# Tuning a minibinder against a DUF5655 protein

Target, a DUF5655 domain-containing protein from Bacteroidota: MSHDLNSGIHSHIAGLEKKTGQPISYWVDMVRSWNEPKHMANVQRLKEEFGIGHGHANMVVHLTKENTSLHMDESQVEDSVFKGKEHWKSLHERIVTALQTTGLDFELNGKKKYYSIRTTKQVGCLVPATKGRFEVWINVKGQEPTGNLQLMKAGSMCSHAIHLTEEDADISEVLLWLERAIQRTL

Starting binder, 90 residues: MSEEELIRRIIRLMRRILRRYPENERLRRIYEMVERRLRRGRVSREGLEFMIDILEYALKEIERGGGITEELVNDLIMMVLMSAYLYARQ

Here is the predicted structure of the unmutated complex.
Amino acid sequence: MSHDLNSGIHSHIAGLEKKTGQPISYWVDMVRSWNEPKHMANVQRLKEEFGIGHGHANMVVHLTKENTSLHMDESQVEDSVFKGKEHWKSLHERIVTALQTTGLDFELNGKKKYYSIRTTKQVGCLVPATKGRFEVWINVKGQEPTGNLQLMKAGSMCSHAIHLTEEDADISEVLLWLERAIQRTL
Amino acid sequence: MSEEELIRRIIRLMRRILRRYPENERLRRIYEMVERRLRRGRVSREGLEFMIDILEYALKEIERGGGITEELVNDLIMMVLMSAYLYARQ
Repeated sequence: MSHDLNSGIHSHIAGLEKKTGQPISYWVDMVRSWNEPKHMANVQRLKEEFGIGHGHANMVVHLTKENTSLHMDESQVEDSVFKGKEHWKSLHERIVTALQTTGLDFELNGKKKYYSIRTTKQVGCLVPATKGRFEVWINVKGQEPTGNLQLMKAGSMCSHAIHLTEEDADISEVLLWLERAIQRTL
Repeated sequence: MSEEELIRRIIRLMRRILRRYPENERLRRIYEMVERRLRRGRVSREGLEFMIDILEYALKEIERGGGITEELVNDLIMMVLMSAYLYARQ
């Protein structure tokens, strides 16, 4: 199974699903049923018949070439992590997208109740901890607490954490420290 | 078209977009992500072709007077992520 299921393409699939009101499987199955061998003809048909944006349409047609449960596995992991806390999904996706935009090389690994951020080792975690609190755990051992960066208890999985209490919270401090944690391991 | 020609075309297309928006930090960061992946050889041929299509579409939308919208920026981010996905599944 490919590790790159945790690459973050799921956020863009979720965006398509929200915008269209249909799961990704609906679109993939429909395109497959057309039996059209020309890639761009399928793209154009999605755009013209269903008003799907160009990037999303092209993504869908590429996904038809995949006979895998990879997206279902990612959906199952996402469902497990965010069960009862789905309002945190947008904040999570904002952090992941912004972090990916940095160009730093990392993986996002889904666990039962959180996502691990990894390079050669775990550098942080994205944790929808309670209905009222999203926690970002960050490995910057030796860093003095500053701003909202606070020490975690001795023996914790990471050295520091930032707690966020709003879905639309500013993530600049989170990104600063996650970038530093990633860079320490590169 | 060779992979080398596809890579050169991707870089050329990204630079055209950056020249239109020289102070846009998000676009510069996307370019750095693209360049890094290309340099490290972490893009398949299918991924290269996907990137060209998204970049050509974005440039056409910009030239039609739409400017660089949040939707286009999201498409460019998706382009990078999808290229990583396509590389992994080959």

The binder's third helix lies against target His54, Asn58 and His62. Its fourth covers a largely nonpolar patch that includes target Ile9, Met59 and Leu63, flanked by salt bridges to target Lys19 and Glu66.

All structures and binding changes here come from computer predictions, not measurements. Each mutant carries one mutation in the reference, the best binder so far.

## 1. What does Asp53 to Tyr do in helix 3?

Prediction: The mutant is far less likely to bind, by the model. Asp53 hydrogen-bonds to target His54 and Asn58, and with Tyr no reliable complex emerges. A bulky ring probably cannot replace this compact polar link. The starting binder remains the reference.

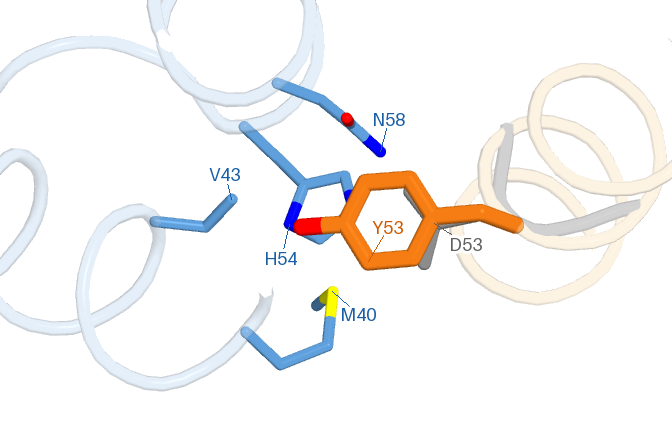
Asp53 to Tyr near target His54 and Asn58, with the old side chain gray, the new one orange and target residues blue. Throughout, dashed lines are the polar contacts of just the one model drawn; only those that persist from model to model count as bonds in the text.

## 2. How does Met33 to Glu fare in helix 2?

Prediction: It is expected to enhance affinity, and becomes the reference. Met33 has no lasting target contact, whereas Glu rests against target Leu5, despite the nearby negative charge of target Asp105. The binder shifts: its Arg26 hydrogen-bonds to target Ser2 and His3, and its Arg42 pairs with Asp105. The benefit may come from this repositioning.

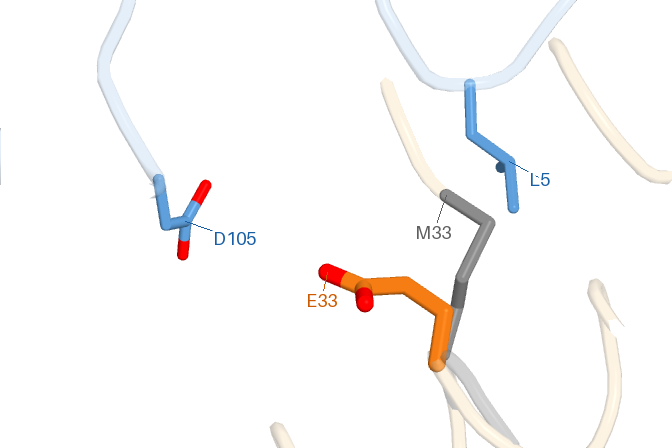
Met33 to Glu beside target Leu5 and Asp105.

## 3. Does Ile62 to Leu in helix 3 matter?

Prediction: Affinity is expected to fall, so Ile stays. Neither side chain holds a target contact, yet binder Ile77 loses target His12 and binder Tyr87 loses target Thr120. The effect seems indirect, and the contacts leave its cause unclear.

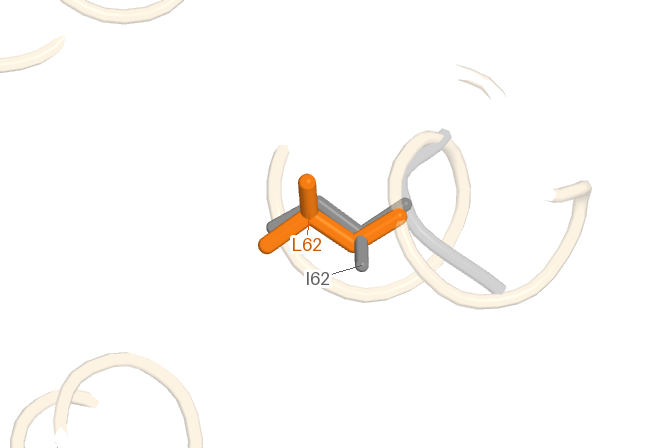
Ile62 to Leu, with no target residue close enough to show.

## 4. What about Arg40 to Tyr in helix 2?

Prediction: Modelled binding is essentially unchanged, and the reference stands. Arg40 only grazes target Leu186, and Tyr finds no steady partner. Binder Arg42 loses its salt bridge to target Asp105 at no evident cost.

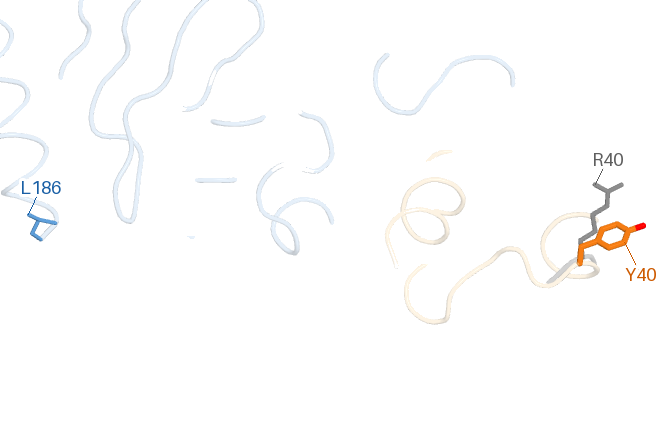
Arg40 to Tyr near target Leu186.

## 5. What follows from Arg42 to Tyr, in the loop after helix 2?

Prediction: The model finds this mutant about as likely to bind, so Arg is retained. Tyr trades the salt bridge with target Asp105 for a hydrogen bond to its backbone and packing against target Asp105, Glu107 and Thr119. The two arrangements appear to serve about equally well.

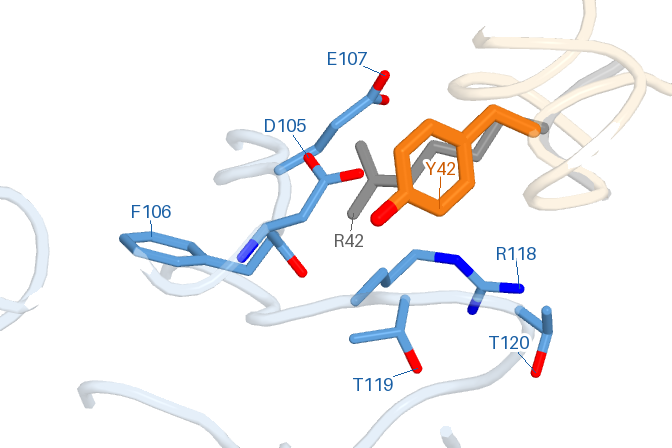
Arg42 to Tyr among target Asp105, Glu107 and Thr119.

## 6. How does helix 4 take Ile77 to Phe?

Prediction: Expected affinity drops sharply, and the mutation is discarded. Ile77 nestles among target His3, Asp4, Leu5 and His12, while Phe reaches only Leu5. Binder Arg26 and Glu33 also lose contacts. The rigid ring likely fits poorly where the smaller branched chain sits.

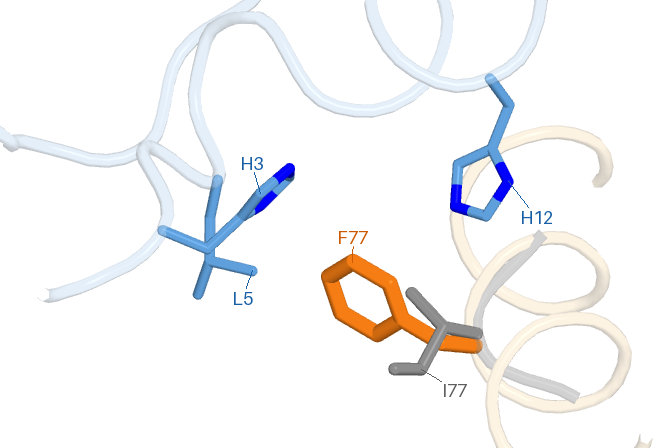
Ile77 to Phe with target His3, Leu5 and His12.

## 7. What happens with Phe50 to Asn in helix 3?

Prediction: Binding becomes less likely, by the model, and Phe stays. Phe50 lies against target Asn58, Met59 and His62. Asn hydrogen-bonds to Asn58 and His62 but gives up Met59, and binder Glu46 lets go of His62. The new polar bonds apparently cannot repay the lost packing.

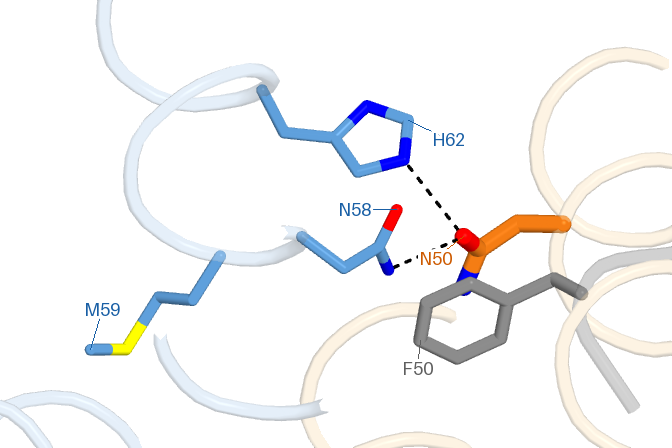
Phe50 to Asn facing target Asn58, Met59 and His62.

## 8. What is the effect of Arg29 to Phe in helix 2?

Prediction: It is expected to reduce affinity and is not kept. Arg29 just brushes target Leu5, whereas Phe packs against target Met1, Ser2 and Leu5. Binder Arg26 and Asn74 lose hydrogen bonds to that same stretch, so the ring may displace more than it adds.

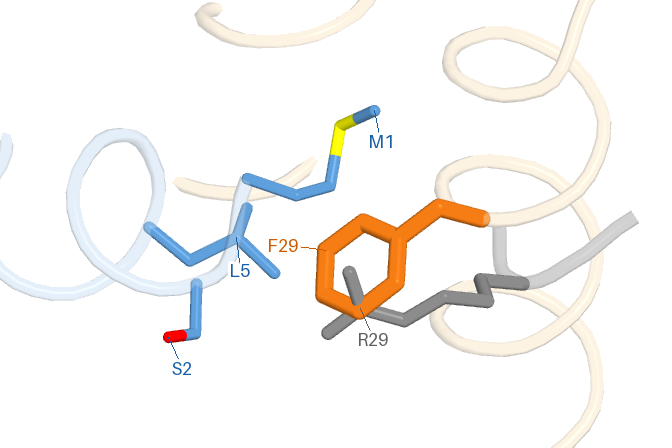
Arg29 to Phe by target Met1, Ser2 and Leu5.

## 9. Where does Asn74 to Pro in helix 4 lead?

Prediction: The modelled chance of binding falls steeply, so Asn remains. Asn74 hydrogen-bonds to the backbone of target Met1 and His3; the mutant has no dependable docked position. Pro cannot donate hydrogen bonds and may also distort this interface helix.

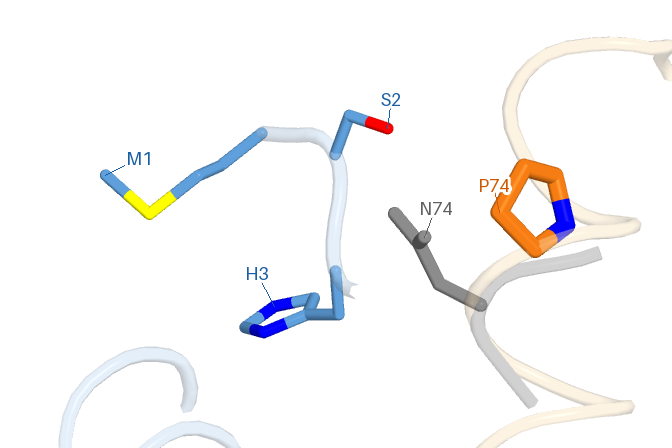
Asn74 to Pro near target Met1, Ser2 and His3.

## 10. And Leu86 to Glu in helix 4?

Prediction: This is expected to reduce affinity greatly, leaving the reference as it is. Leu86 leans on target His62, and with Glu the model settles on no convincing complex. Burying a charge in place of that nonpolar contact is probably costly.

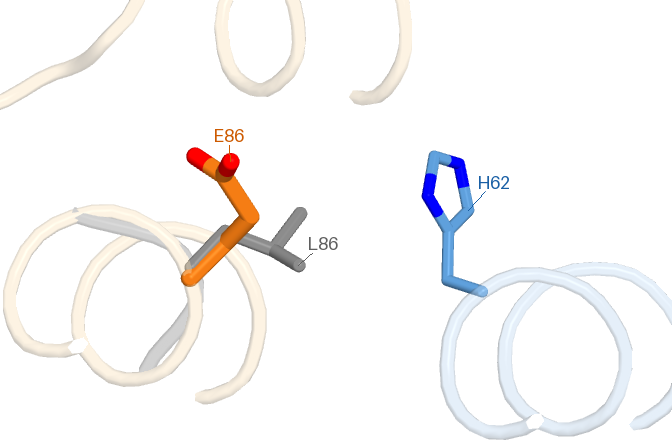
Leu86 to Glu next to target His62.

## 11. How does Phe50 to Tyr compare in helix 3?

Prediction: By the model, the mutant is much less likely to bind, and it is set aside. Tyr keeps Phe's contacts with target Asn58 and His62, but the binder shifts and the contact with target Met59 disappears. Asn also loses Met59, suggesting that this spot needs a fully nonpolar ring, without an added hydroxyl.

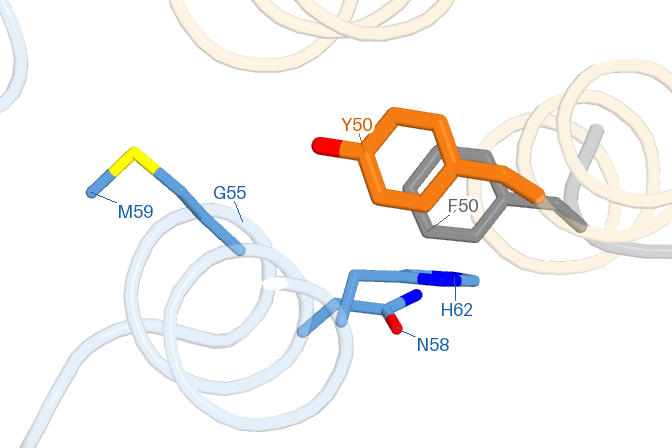
Phe50 to Tyr with target Gly55, Asn58, Met59 and His62.

## 12. What comes of Ile30 to Thr in helix 2?

Prediction: Expected affinity rises, and Thr30 joins Glu33 in the reference. Both Ile and the smaller, more polar Thr merely skim target Leu5, so local contacts do not explain the gain. Elsewhere, binder Arg42 hydrogen-bonds to the backbone of target Asp105 and binder Ala88 meets target Asn109, hinting at a subtle resettling.

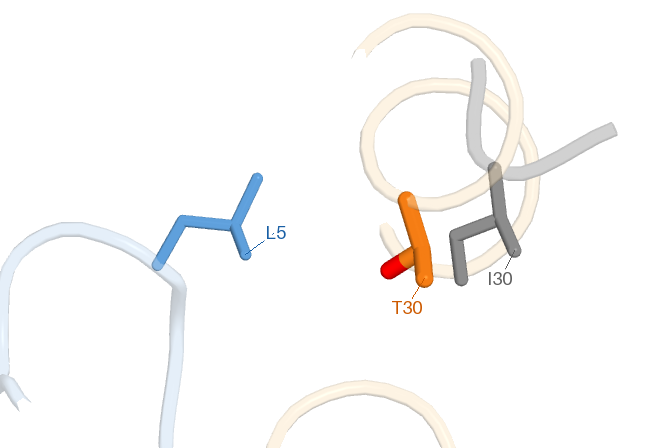
Ile30 to Thr near target Leu5.

## 13. What does Arg89 to Thr do at the end of helix 4?

Prediction: The model rates binding as less likely, so Arg is kept. Arg89 hydrogen-bonds to the backbone of target His62 and lies along target Lys65. Thr only brushes target Glu66 and Lys111, and is presumably too short to anchor the helix end.

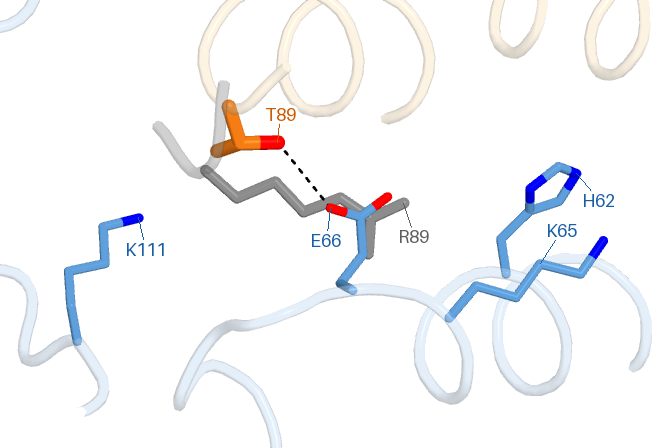
Arg89 to Thr among target His62, Lys65, Glu66 and Lys111.

## 14. How does Leu81 to Ala play out in helix 4?

Prediction: The mutant is more likely to bind, by the model, and becomes the reference. Leu81 touches target Leu5, Gly8 and Ile9; Ala keeps only Gly8, while binder Tyr85 gains Ile9. A small side chain opposite glycine may let the helices fit more snugly. Binder Arg26 and Glu33 lose their contacts near the target's N-terminus, so these appear dispensable.

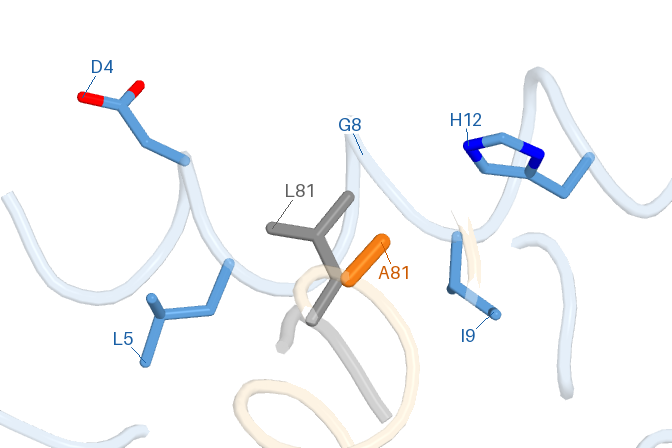
Leu81 to Ala opposite target Leu5, Gly8 and Ile9.

## 15. What about Tyr85 to Arg in helix 4?

Prediction: A large loss of affinity is expected, and Tyr stays. Tyr85 packs against target Ile9, Leu63 and Glu66 and hydrogen-bonds to Glu66. Arg holds no steady contact, the binder moves, and its Ala81 leaves target Gly8. A flexible charged chain seems a poor cover for this nonpolar patch.

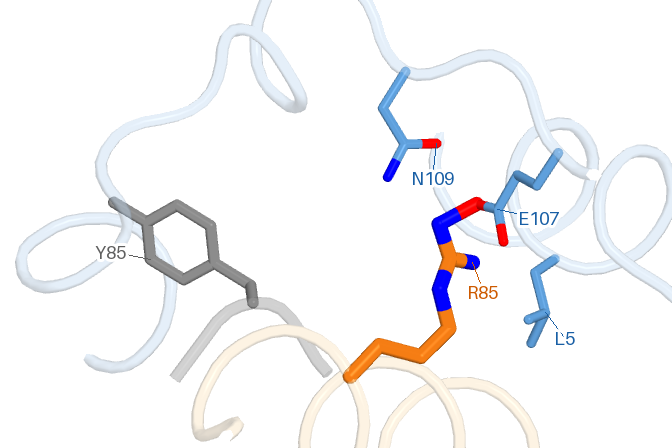
Tyr85 to Arg, shown with target Leu5, Glu107 and Asn109.

## 16. What changes with Met78 to Phe in helix 4?

Prediction: Binding is far less likely in the model, so Met is retained. Phe keeps Met's contacts with target His12, Gly55 and Met59 and adds target Ile9, but binder Phe50 loses Met59. The stiff ring may crowd a space that flexible Met fills comfortably.

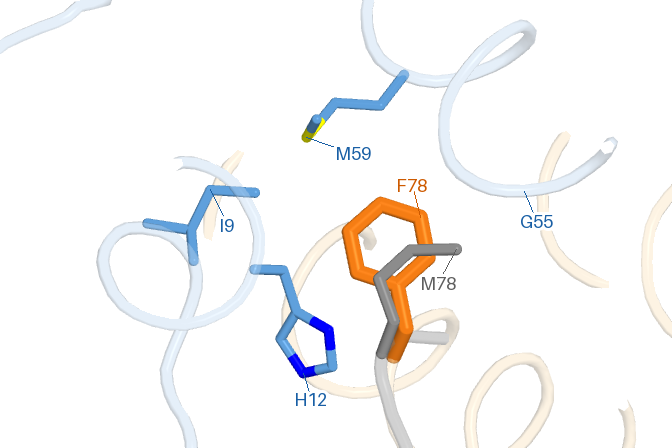
Met78 to Phe amid target Ile9, His12, Gly55 and Met59.

## 17. How does Asp75 to Glu fare in helix 4?

Prediction: It is expected to lower affinity and is dropped. Asp75 has only glancing contact with target Gly55 and His56, while the longer Glu hydrogen-bonds to the Gly55 backbone. Binder Phe50 and Met78 both lose target Met59, which suggests that the new bond comes at the expense of central packing.

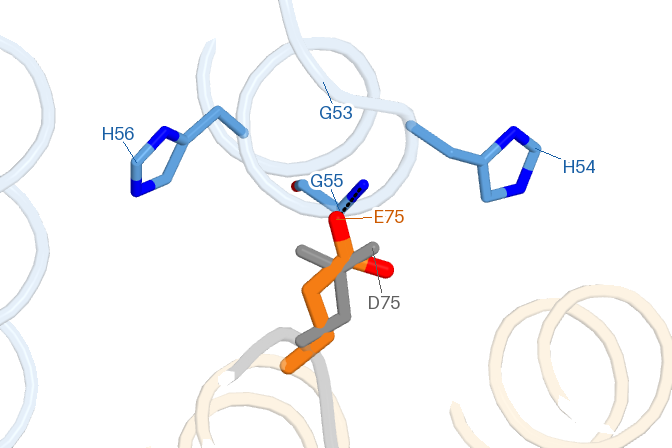
Asp75 to Glu near target Gly55 and His56.

## 18. What results from Met82 to Asn in helix 4?

Prediction: Modelled affinity falls heavily, and Met remains. Met82 sits against target Ile9, His62 and Leu63, and with Asn no trustworthy complex forms. A short polar side chain probably leaves this greasy hollow unfilled.

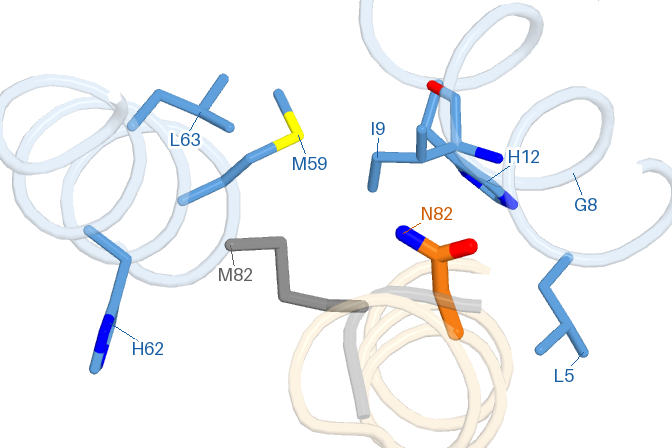
Met82 to Asn facing target Ile9, His62 and Leu63.

## What does this target want from a binder?

The best design combines Met33 to Glu, Ile30 to Thr and Leu81 to Ala. It has a confidently modelled interface and is predicted to be far more likely to bind than the starting binder.

Final sequence: MSEEELIRRIIRLMRRILRRYPENERLRRTYEEVERRLRRGRVSREGLEFMIDILEYALKEIERGGGITEELVNDLIMMVAMSAYLYARQ

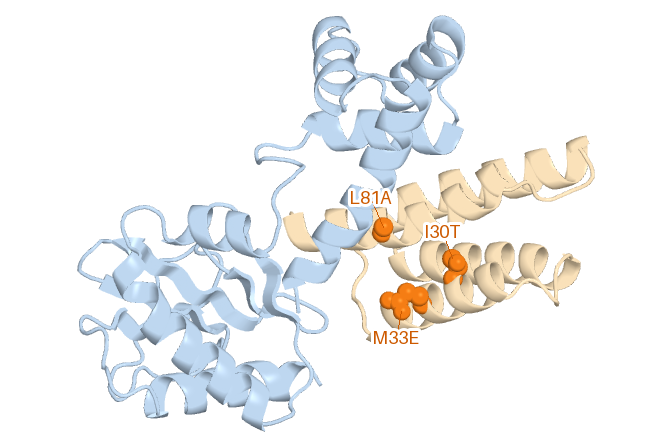
The final complex, with the target pale blue, the binder pale orange and the side chains that differ from the start as orange spheres.

The predictions favor a closely fitted nonpolar center on binder helices 3 and 4. Phe50 and flexible Met78 cover target Met59, Ile77 meets target His12, Met82 and Tyr85 cover target Ile9 and Leu63, and Leu86 rests on target His62. Small Ala suits binder position 81, opposite target Gly8.

Around that center, they favor compact Asp53 for target His54 and Asn58, and long Arg89 for the backbone of target His62. Polar Thr30 and Glu33 help in the model, perhaps indirectly, while binder positions 40 and 42 accept either Arg or Tyr.

The model disfavors polar or charged replacements in the center, aromatic rings at binder positions 29, 53, 77 and 78, and Pro at 74. Extra contacts alone are a poor guide: every mutant that loses packing on target Met59 is predicted to bind less well, even when it gains a hydrogen bond.